The binder, a nanobody, covered a patch of helices and loops on a putative gamma-glutamylcyclotransferase from Rhodospirillales. This surface offered tyrosine and tryptophan rings, scattered charges and the exposed backbone of a glycine-rich loop.

Target sequence: MADAEQPAGGTVTMAFFFYGTLMDSKVLARIAGETVSPACMETAIIEGYRRVYVAGAWYPMLVAAAGGRVEGRLVHGLGRRAADAIVRYEGGGYVQRQVTVETASRGPVPAWTFMARPGVEASAEEWRLDSWRRRHKKRYLRLTEAGLEE

Starting nanobody: EVQLQASGGGFVQPGGSLRLSCAASGYTLGYFSVGWFRQAPGKEREFVSAIGSSGLGGTYYADSVKGRFTISRDNSKNTVYLQMNSLRAEDTATYYCAPFPGGIGKLLLGPYDYWGQGTQVTVSS

Structure prediction before any mutation:
Amino acid sequence: MADAEQPAGGTVTMAFFFYGTLMDSKVLARIAGETVSPACMETAIIEGYRRVYVAGAWYPMLVAAAGGRVEGRLVHGLGRRAADAIVRYEGGGYVQRQVTVETASRGPVPAWTFMARPGVEASAEEWRLDSWRRRHKKRYLRLTEAGLEE
Amino acid sequence: EVQLQASGGGFVQPGGSLRLSCAASGYTLGYFSVGWFRQAPGKEREFVSAIGSSGLGGTYYADSVKGRFTISRDNSKNTVYLQMNSLRAEDTATYYCAPFPGGIGKLLLGPYDYWGQGTQVTVSS
């Protein structure tokens, strides 16, 4: 295919696909250090995976599953500082990888996502955002309001 | 199977010091954040301190231990340390460490279910 024009430095040009806690707009804003406009977000699906808890944790990972589909959030327009903060939030046990996600607006598109490294144990239990919101979100937002310093 | 081993607890008088160790075998601990937690009898397990994965994050402390405890890591020994100074009776607890594949911001989403054995710290006159 023809060469794509490279973007100017300081702007992240490829969207991020979030399938876990960063699908929540308040959590995303807290971690990114900025409010992300709804106009920069859309529902997207990654195929070939299931979303499960990391064993012993309250946050998820993707595991390969033939025929599986995971709904998540595609987010455009994040700045460099926000993207760096997201990498720190995801941590060294996850690796940023390019994937293809399905969107209603444009069909398949490339995106960055965070895949657990080999050796991070999956549980069998499906992770759901609504369960996480019900059980943990209020406590998490309270704990992170004043306590995290880099 | 991968676990962290917490050690270094003991009996100490108020004002004394202890250094706890959290060592891993079978994997590279530097990829992980490590959190220290403690639990006294009849109380919920509480966060004490955390250190981010190598190259990605800093250190964090609960208000009750700031200025008295220092967390550090030595990747050549695959070990995280918690230096506890100026110990008080309320620091008496079983101390646990746990690895987190996510960053420090994720560790506050809840601890692992797999805590391993803790190390007892007893501060008494």

All structures were computed, and every statement about binding is a prediction from a modeled interface, not a measurement. Residues are numbered sequentially along each chain, not by an antibody scheme.

## Design 1: Y31R+K106F+L109Q

Y31R+K106F+L109Q was predicted to weaken binding greatly. In the starting sequence, CDR3 Lys106 formed a salt bridge with target Glu90, Leu109 lay against target Tyr59, Trp132 and Tyr140, and CDR1 Tyr31 touched target Arg117. The variant could not be placed reliably. Losing the charge pair or putting a polar amide among aromatic rings could each have contributed.

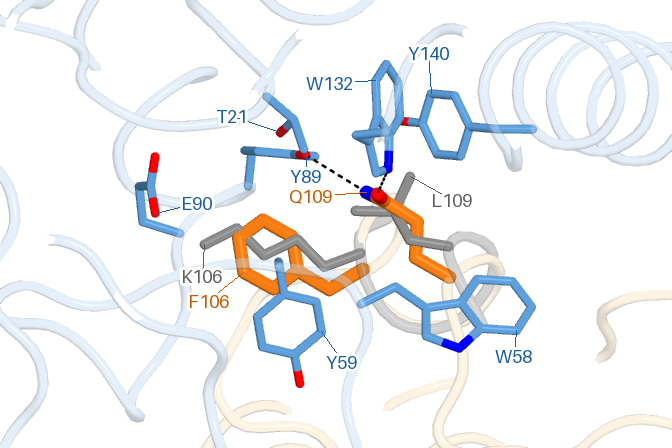
L109Q and K106F near target Tyr59, Glu90, Trp132 and Tyr140, with old side chains gray, new ones orange and target residues blue. Here and below, any dashes link polar atoms that lie close in one sampled model; the text goes by what most predictions agree on, which may be fewer bonds.

## Design 2: P101R+K106F+Y112P

P101R+K106F+Y112P scored far below the parent sequence. Within CDR3, Pro101 had rested on target Tyr59, Gly93 and Val120, and Tyr112 on target Gly56 and Ala57. The salt-bridging lysine was also removed again. With no dependable complex to inspect, the three effects could not be separated.

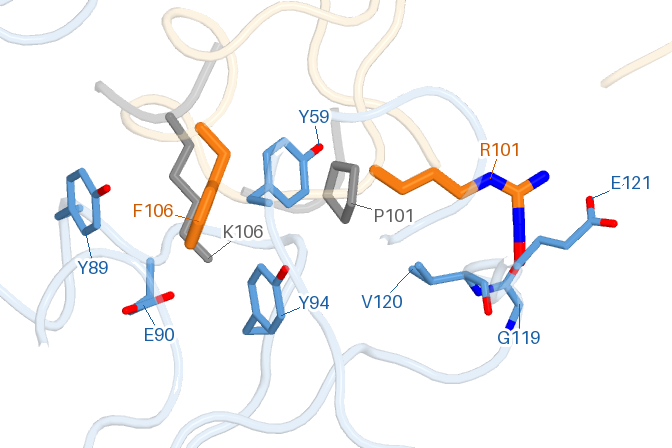
P101R and K106F beside target Tyr59, Tyr89, Glu90 and Val120.

## Design 3: F32L+P101Y

With F32L+P101Y, the nanobody was much less likely to bind, by the model. CDR1 Phe32 and CDR3 Pro101 had both leaned on target Val120. Their replacements had no trustworthy placement, perhaps because their different shapes disturbed this shared nonpolar contact.

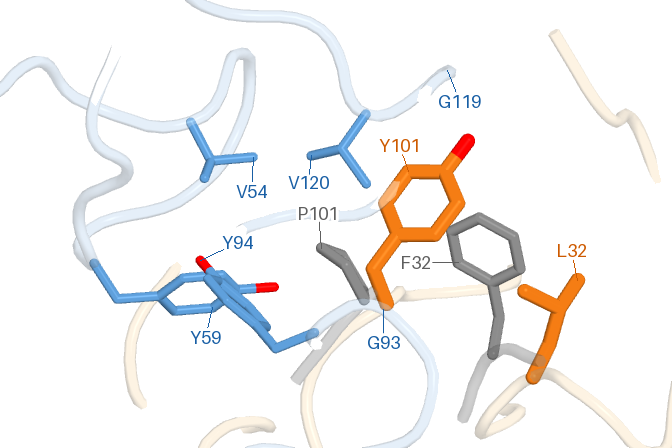
P101Y and F32L near target Tyr59, Gly93 and Val120.

## Design 4: F32V

The predicted effect of F32V alone was strongly negative. Binder Phe32 had contacted target Val120, whereas the valine variant settled into no clear arrangement. Valine is also hydrophobic, so the ring's reach or its support of the binder's loops probably mattered.

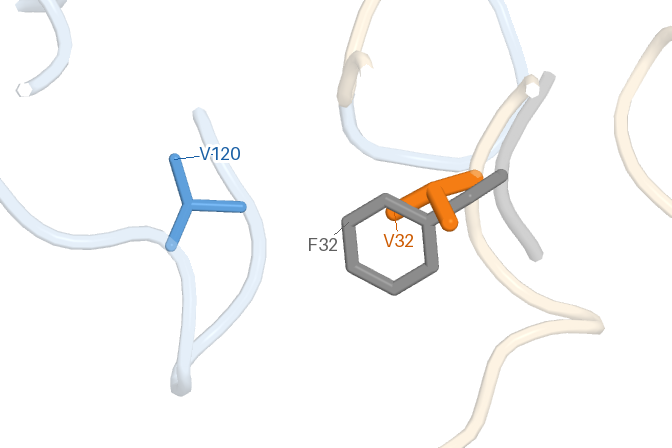
F32V next to target Val120.

## Design 5: G110K

G110K scored about level with the parent sequence and was not kept. CDR3 Gly110 had grazed target Trp58, and lysine only brushed that residue and Gly56. Binder Leu109 gained a backbone hydrogen bond to target Trp58, but the added side chain apparently found little to grip.

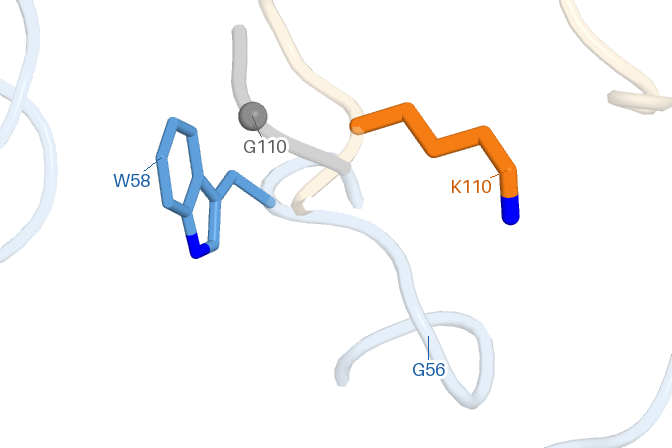
G110K beside target Gly56 and Trp58.

## Design 6: G105D

G105D left predicted binding essentially unchanged and was set aside. The backbone of CDR3 Gly105 had hydrogen-bonded to target Tyr140. Aspartate instead lay against target Tyr89 and Thr144, while binder Leu109 lost contact with target Trp132. Gains and losses may have canceled.

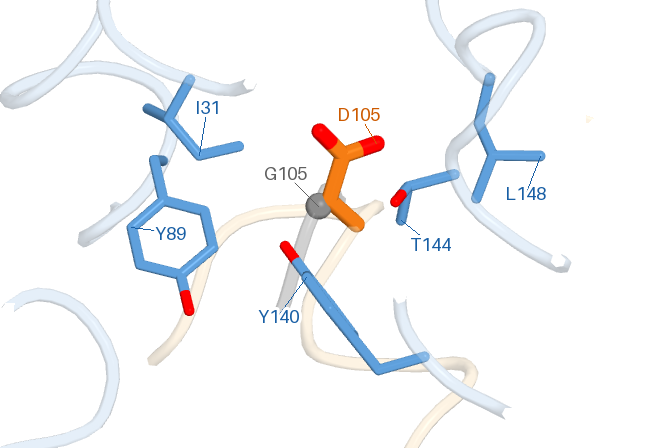
G105D among target Tyr89, Tyr140 and Thr144.

## Design 7: G103S+I104F+D113E

The G103S+I104F+D113E variant was expected to be a far weaker binder. Of these CDR3 residues, Gly103 had made backbone hydrogen bonds with target Tyr89 and Glu90, Ile104 had no steady partner, and Asp113 had skimmed target Gly56. No convincing complex emerged. Serine may have disfavored a backbone shape open to glycine, although it was not tested alone.

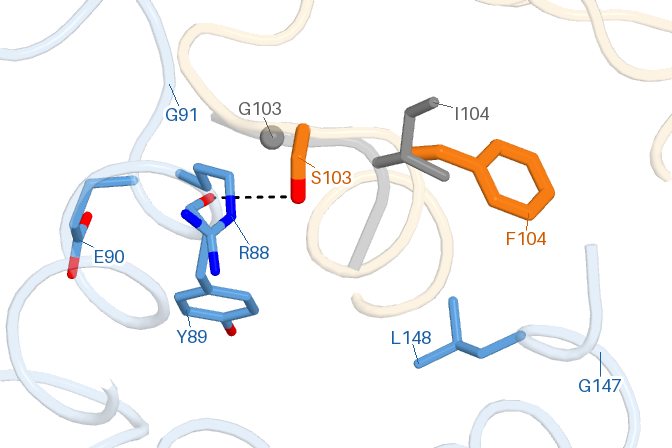
G103S and I104F near target Tyr89, Glu90 and Leu148.

## Design 8: F32P+L109F

F32P+L109F was predicted to weaken binding sharply. Binder Phe32 had met target Val120, and Leu109 the target's aromatic cluster, but the new contacts could not be established. Ring loss at position 32 had already been costly alone, so the effect of enlarging residue 109 remained unknown.

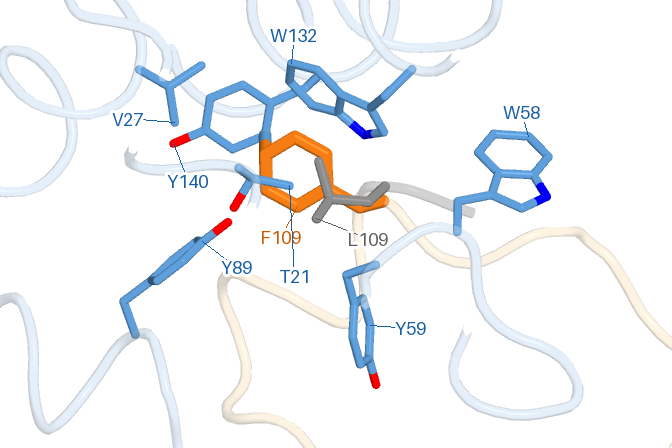
L109F among target Tyr59, Trp132 and Tyr140.

## Design 9: G102Y

G102Y scored far below the parent sequence. CDR3 Gly102 had hydrogen-bonded through its backbone to target Tyr59, and the variant had no reliable position on the target. A tyrosine ring was plausibly too large for so close an approach.

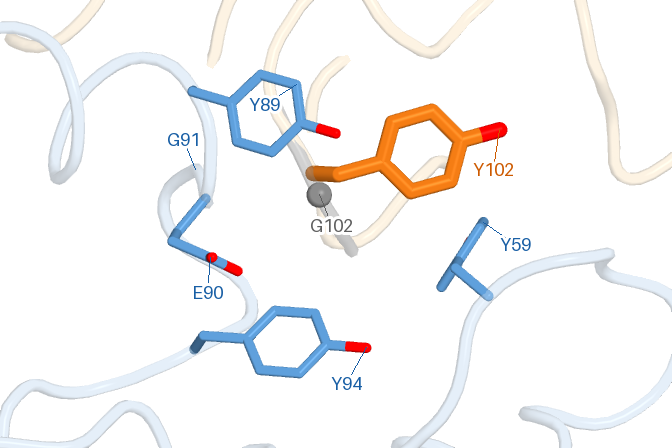
G102Y beside target Tyr59, Glu90 and Tyr94.

## Design 10: L56F+G102S

For L56F+G102S, the predicted effect was strongly negative. CDR2 Leu56 had rested on target Gly91, and binder Gly102 had bonded to target Tyr59. The model left the new interface unresolved, so either added bulk at 56 or a polar group at 102 could have been responsible.

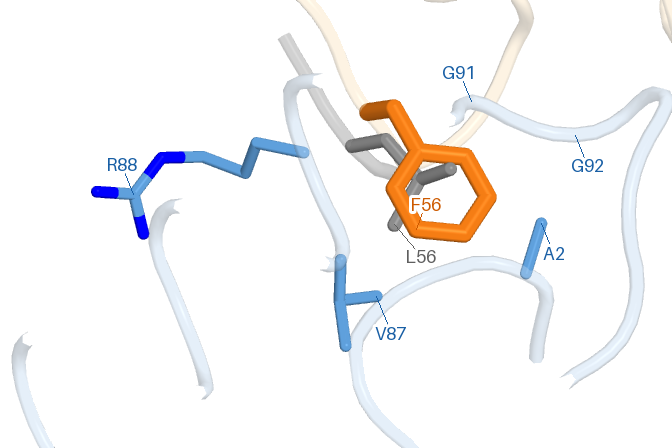
L56F near target Arg88, Gly91 and Gly92.

## Design 11: G105L

G105L was predicted to strengthen binding, and this design became the parent sequence. In place of glycine's backbone bond to target Tyr140, leucine nestled against target Tyr89 and Leu148. Binder Leu56 also gained contact with target Arg88, and Leu109 a backbone hydrogen bond to target Arg139. Because the similarly sized aspartate had brought no gain, nonpolar packing was the likely benefit.

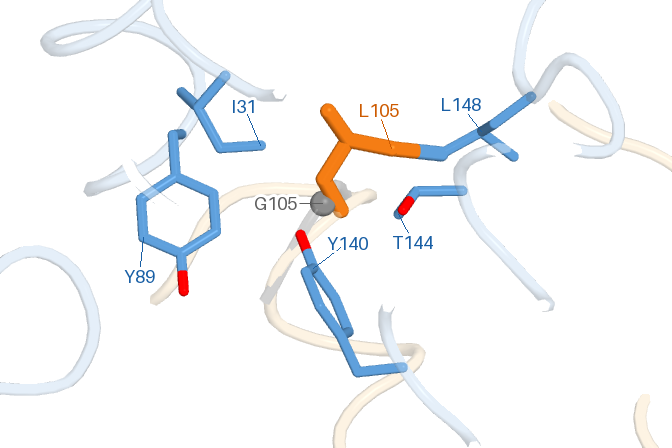
G105L among target Ile31, Tyr89, Tyr140 and Leu148.

## Design 12: Y31F+F32Y+Y112R

Y31F+F32Y+Y112R scored above the parent sequence, and all three substitutions were carried forward. Binder Tyr112 had by now only grazed target Gly56 and Tyr59. Arginine lay along target Tyr53, Gly56, Ala57 and Trp58, made a backbone hydrogen bond with Gly56 and formed a salt bridge with Glu125, despite the nearby positive charge of target Arg135.

In CDR1, Phe31 gave up the backbone bond to target Gly93 and the contact with Arg117, while Tyr32 left target Val120 and merely brushed Gly119. Elsewhere, binder Lys66 paired with target Glu149. The contacts pointed to Arg112 as the main gain, but no variant isolated it.

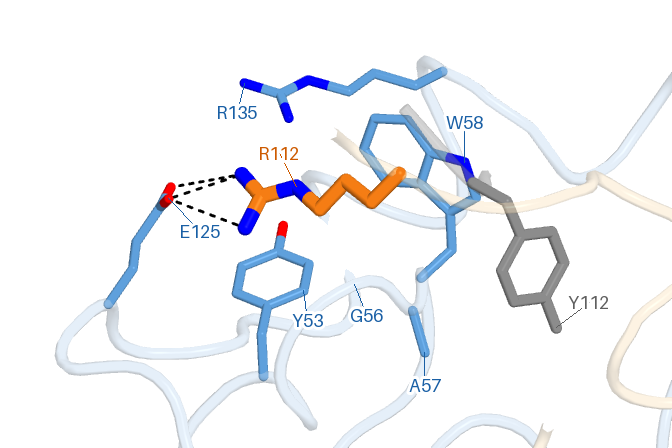
Y112R near target Tyr53, Trp58, Glu125 and Arg135, with the old binder laid onto the new pose.

## Design 13: S53Y

The predicted effect of S53Y was roughly neutral, and the parent sequence stayed. CDR2 Ser53 had lightly touched target Gly92, whereas tyrosine covered both Gly91 and Gly92. Losses elsewhere may have offset this: binder Leu56 left target Gly91, Pro101 stopped packing against target Gly93, and the Lys66 salt bridge disappeared.

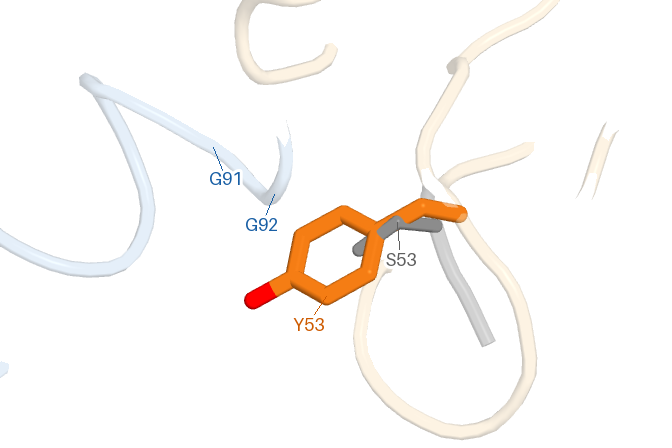
S53Y beside target Gly91 and Gly92.

## Design 14: L56V+G102V

L56V+G102V made the nanobody more likely to bind, by the model, and both substitutions were kept. Binder Val102 traded glycine's backbone hydrogen bond for packing against target Tyr59 and Tyr94, while Val56 left target Gly91 and just reached Arg88. Binder Leu108 and Leu109 gained contacts with target Tyr140 and Trp132, respectively, although Pro101 lost some packing. A compact nonpolar group may have suited position 102 better than tyrosine or serine, but the accompanying substitution and changed parent left this uncertain.

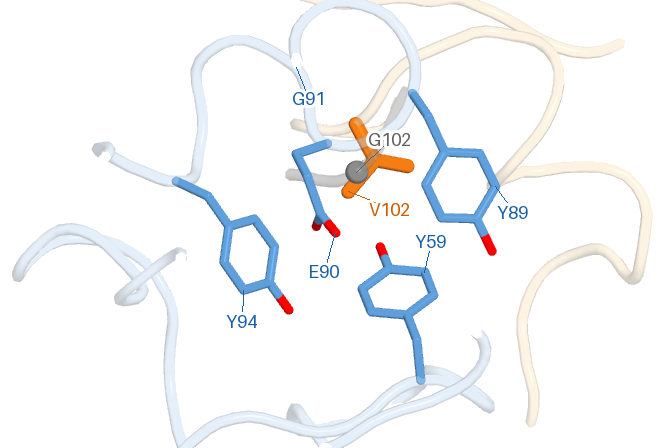
G102V near target Tyr59 and Tyr94.

## Design 15: G110Y

G110Y was expected to give a much weaker binder and was not kept. Glycine had skimmed target Trp58, and tyrosine found no lasting partner. Binder Leu109 exchanged target His136 for Tyr140, Leu108 lost target Leu143, and Arg45 lost a hydrogen bond to target Arg139. Since lysine had been tolerated in an earlier parent, the ring may have shifted the loop, though the contacts did not clearly explain so large a drop.

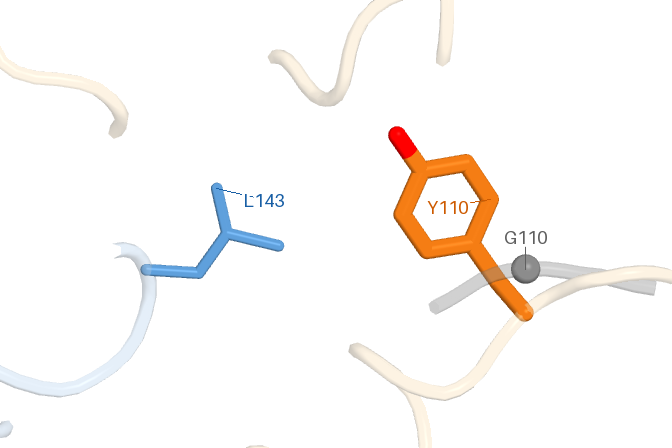
G110Y with target Leu143.

## What the target favored

Design 14 was the best overall, combining Y31F+F32Y+L56V+G102V+G105L+Y112R. Its interface was modeled with confidence, and it was expected to be a far stronger binder than the starting nanobody.

Final sequence: EVQLQASGGGFVQPGGSLRLSCAASGYTLGFYSVGWFRQAPGKEREFVSAIGSSGVGGTYYADSVKGRFTISRDNSKNTVYLQMNSLRAEDTATYYCAPFPVGILKLLLGPRDYWGQGTQVTVSS

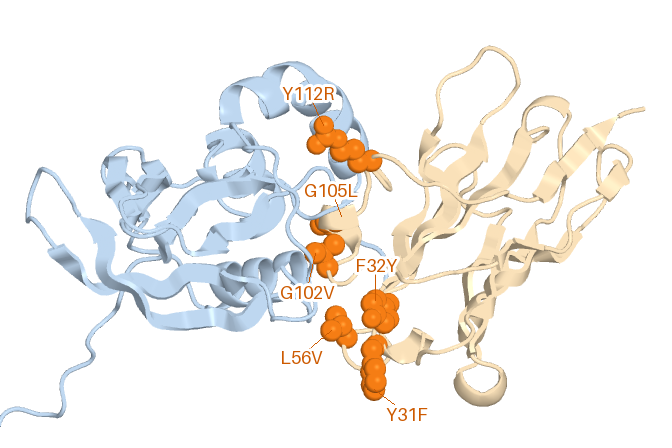
The whole final complex, with the target pale blue, the binder pale orange and side chains that differ from the start as orange spheres.

The predictions favored an interface carried by CDR3, with framework Arg45 and Tyr60 in support. Binder Pro101 and Gly103 paired with the target's backbone around its glycine-rich loop. Aliphatic side chains met the target's aromatic rings: a compact valine at 102 and leucines at 105, 108 and 109, with Leu105 the only gain demonstrated alone. Long, positive side chains at 106 and 112 reached target Glu90 and Glu125, respectively.

The predictions argued most directly against shrinking the binder's aromatic residue 32 to valine and against tyrosine at 102 or 110. They also favored keeping Pro101, Gly103, Lys106 and Leu109, although these were replaced only in combination with other substitutions.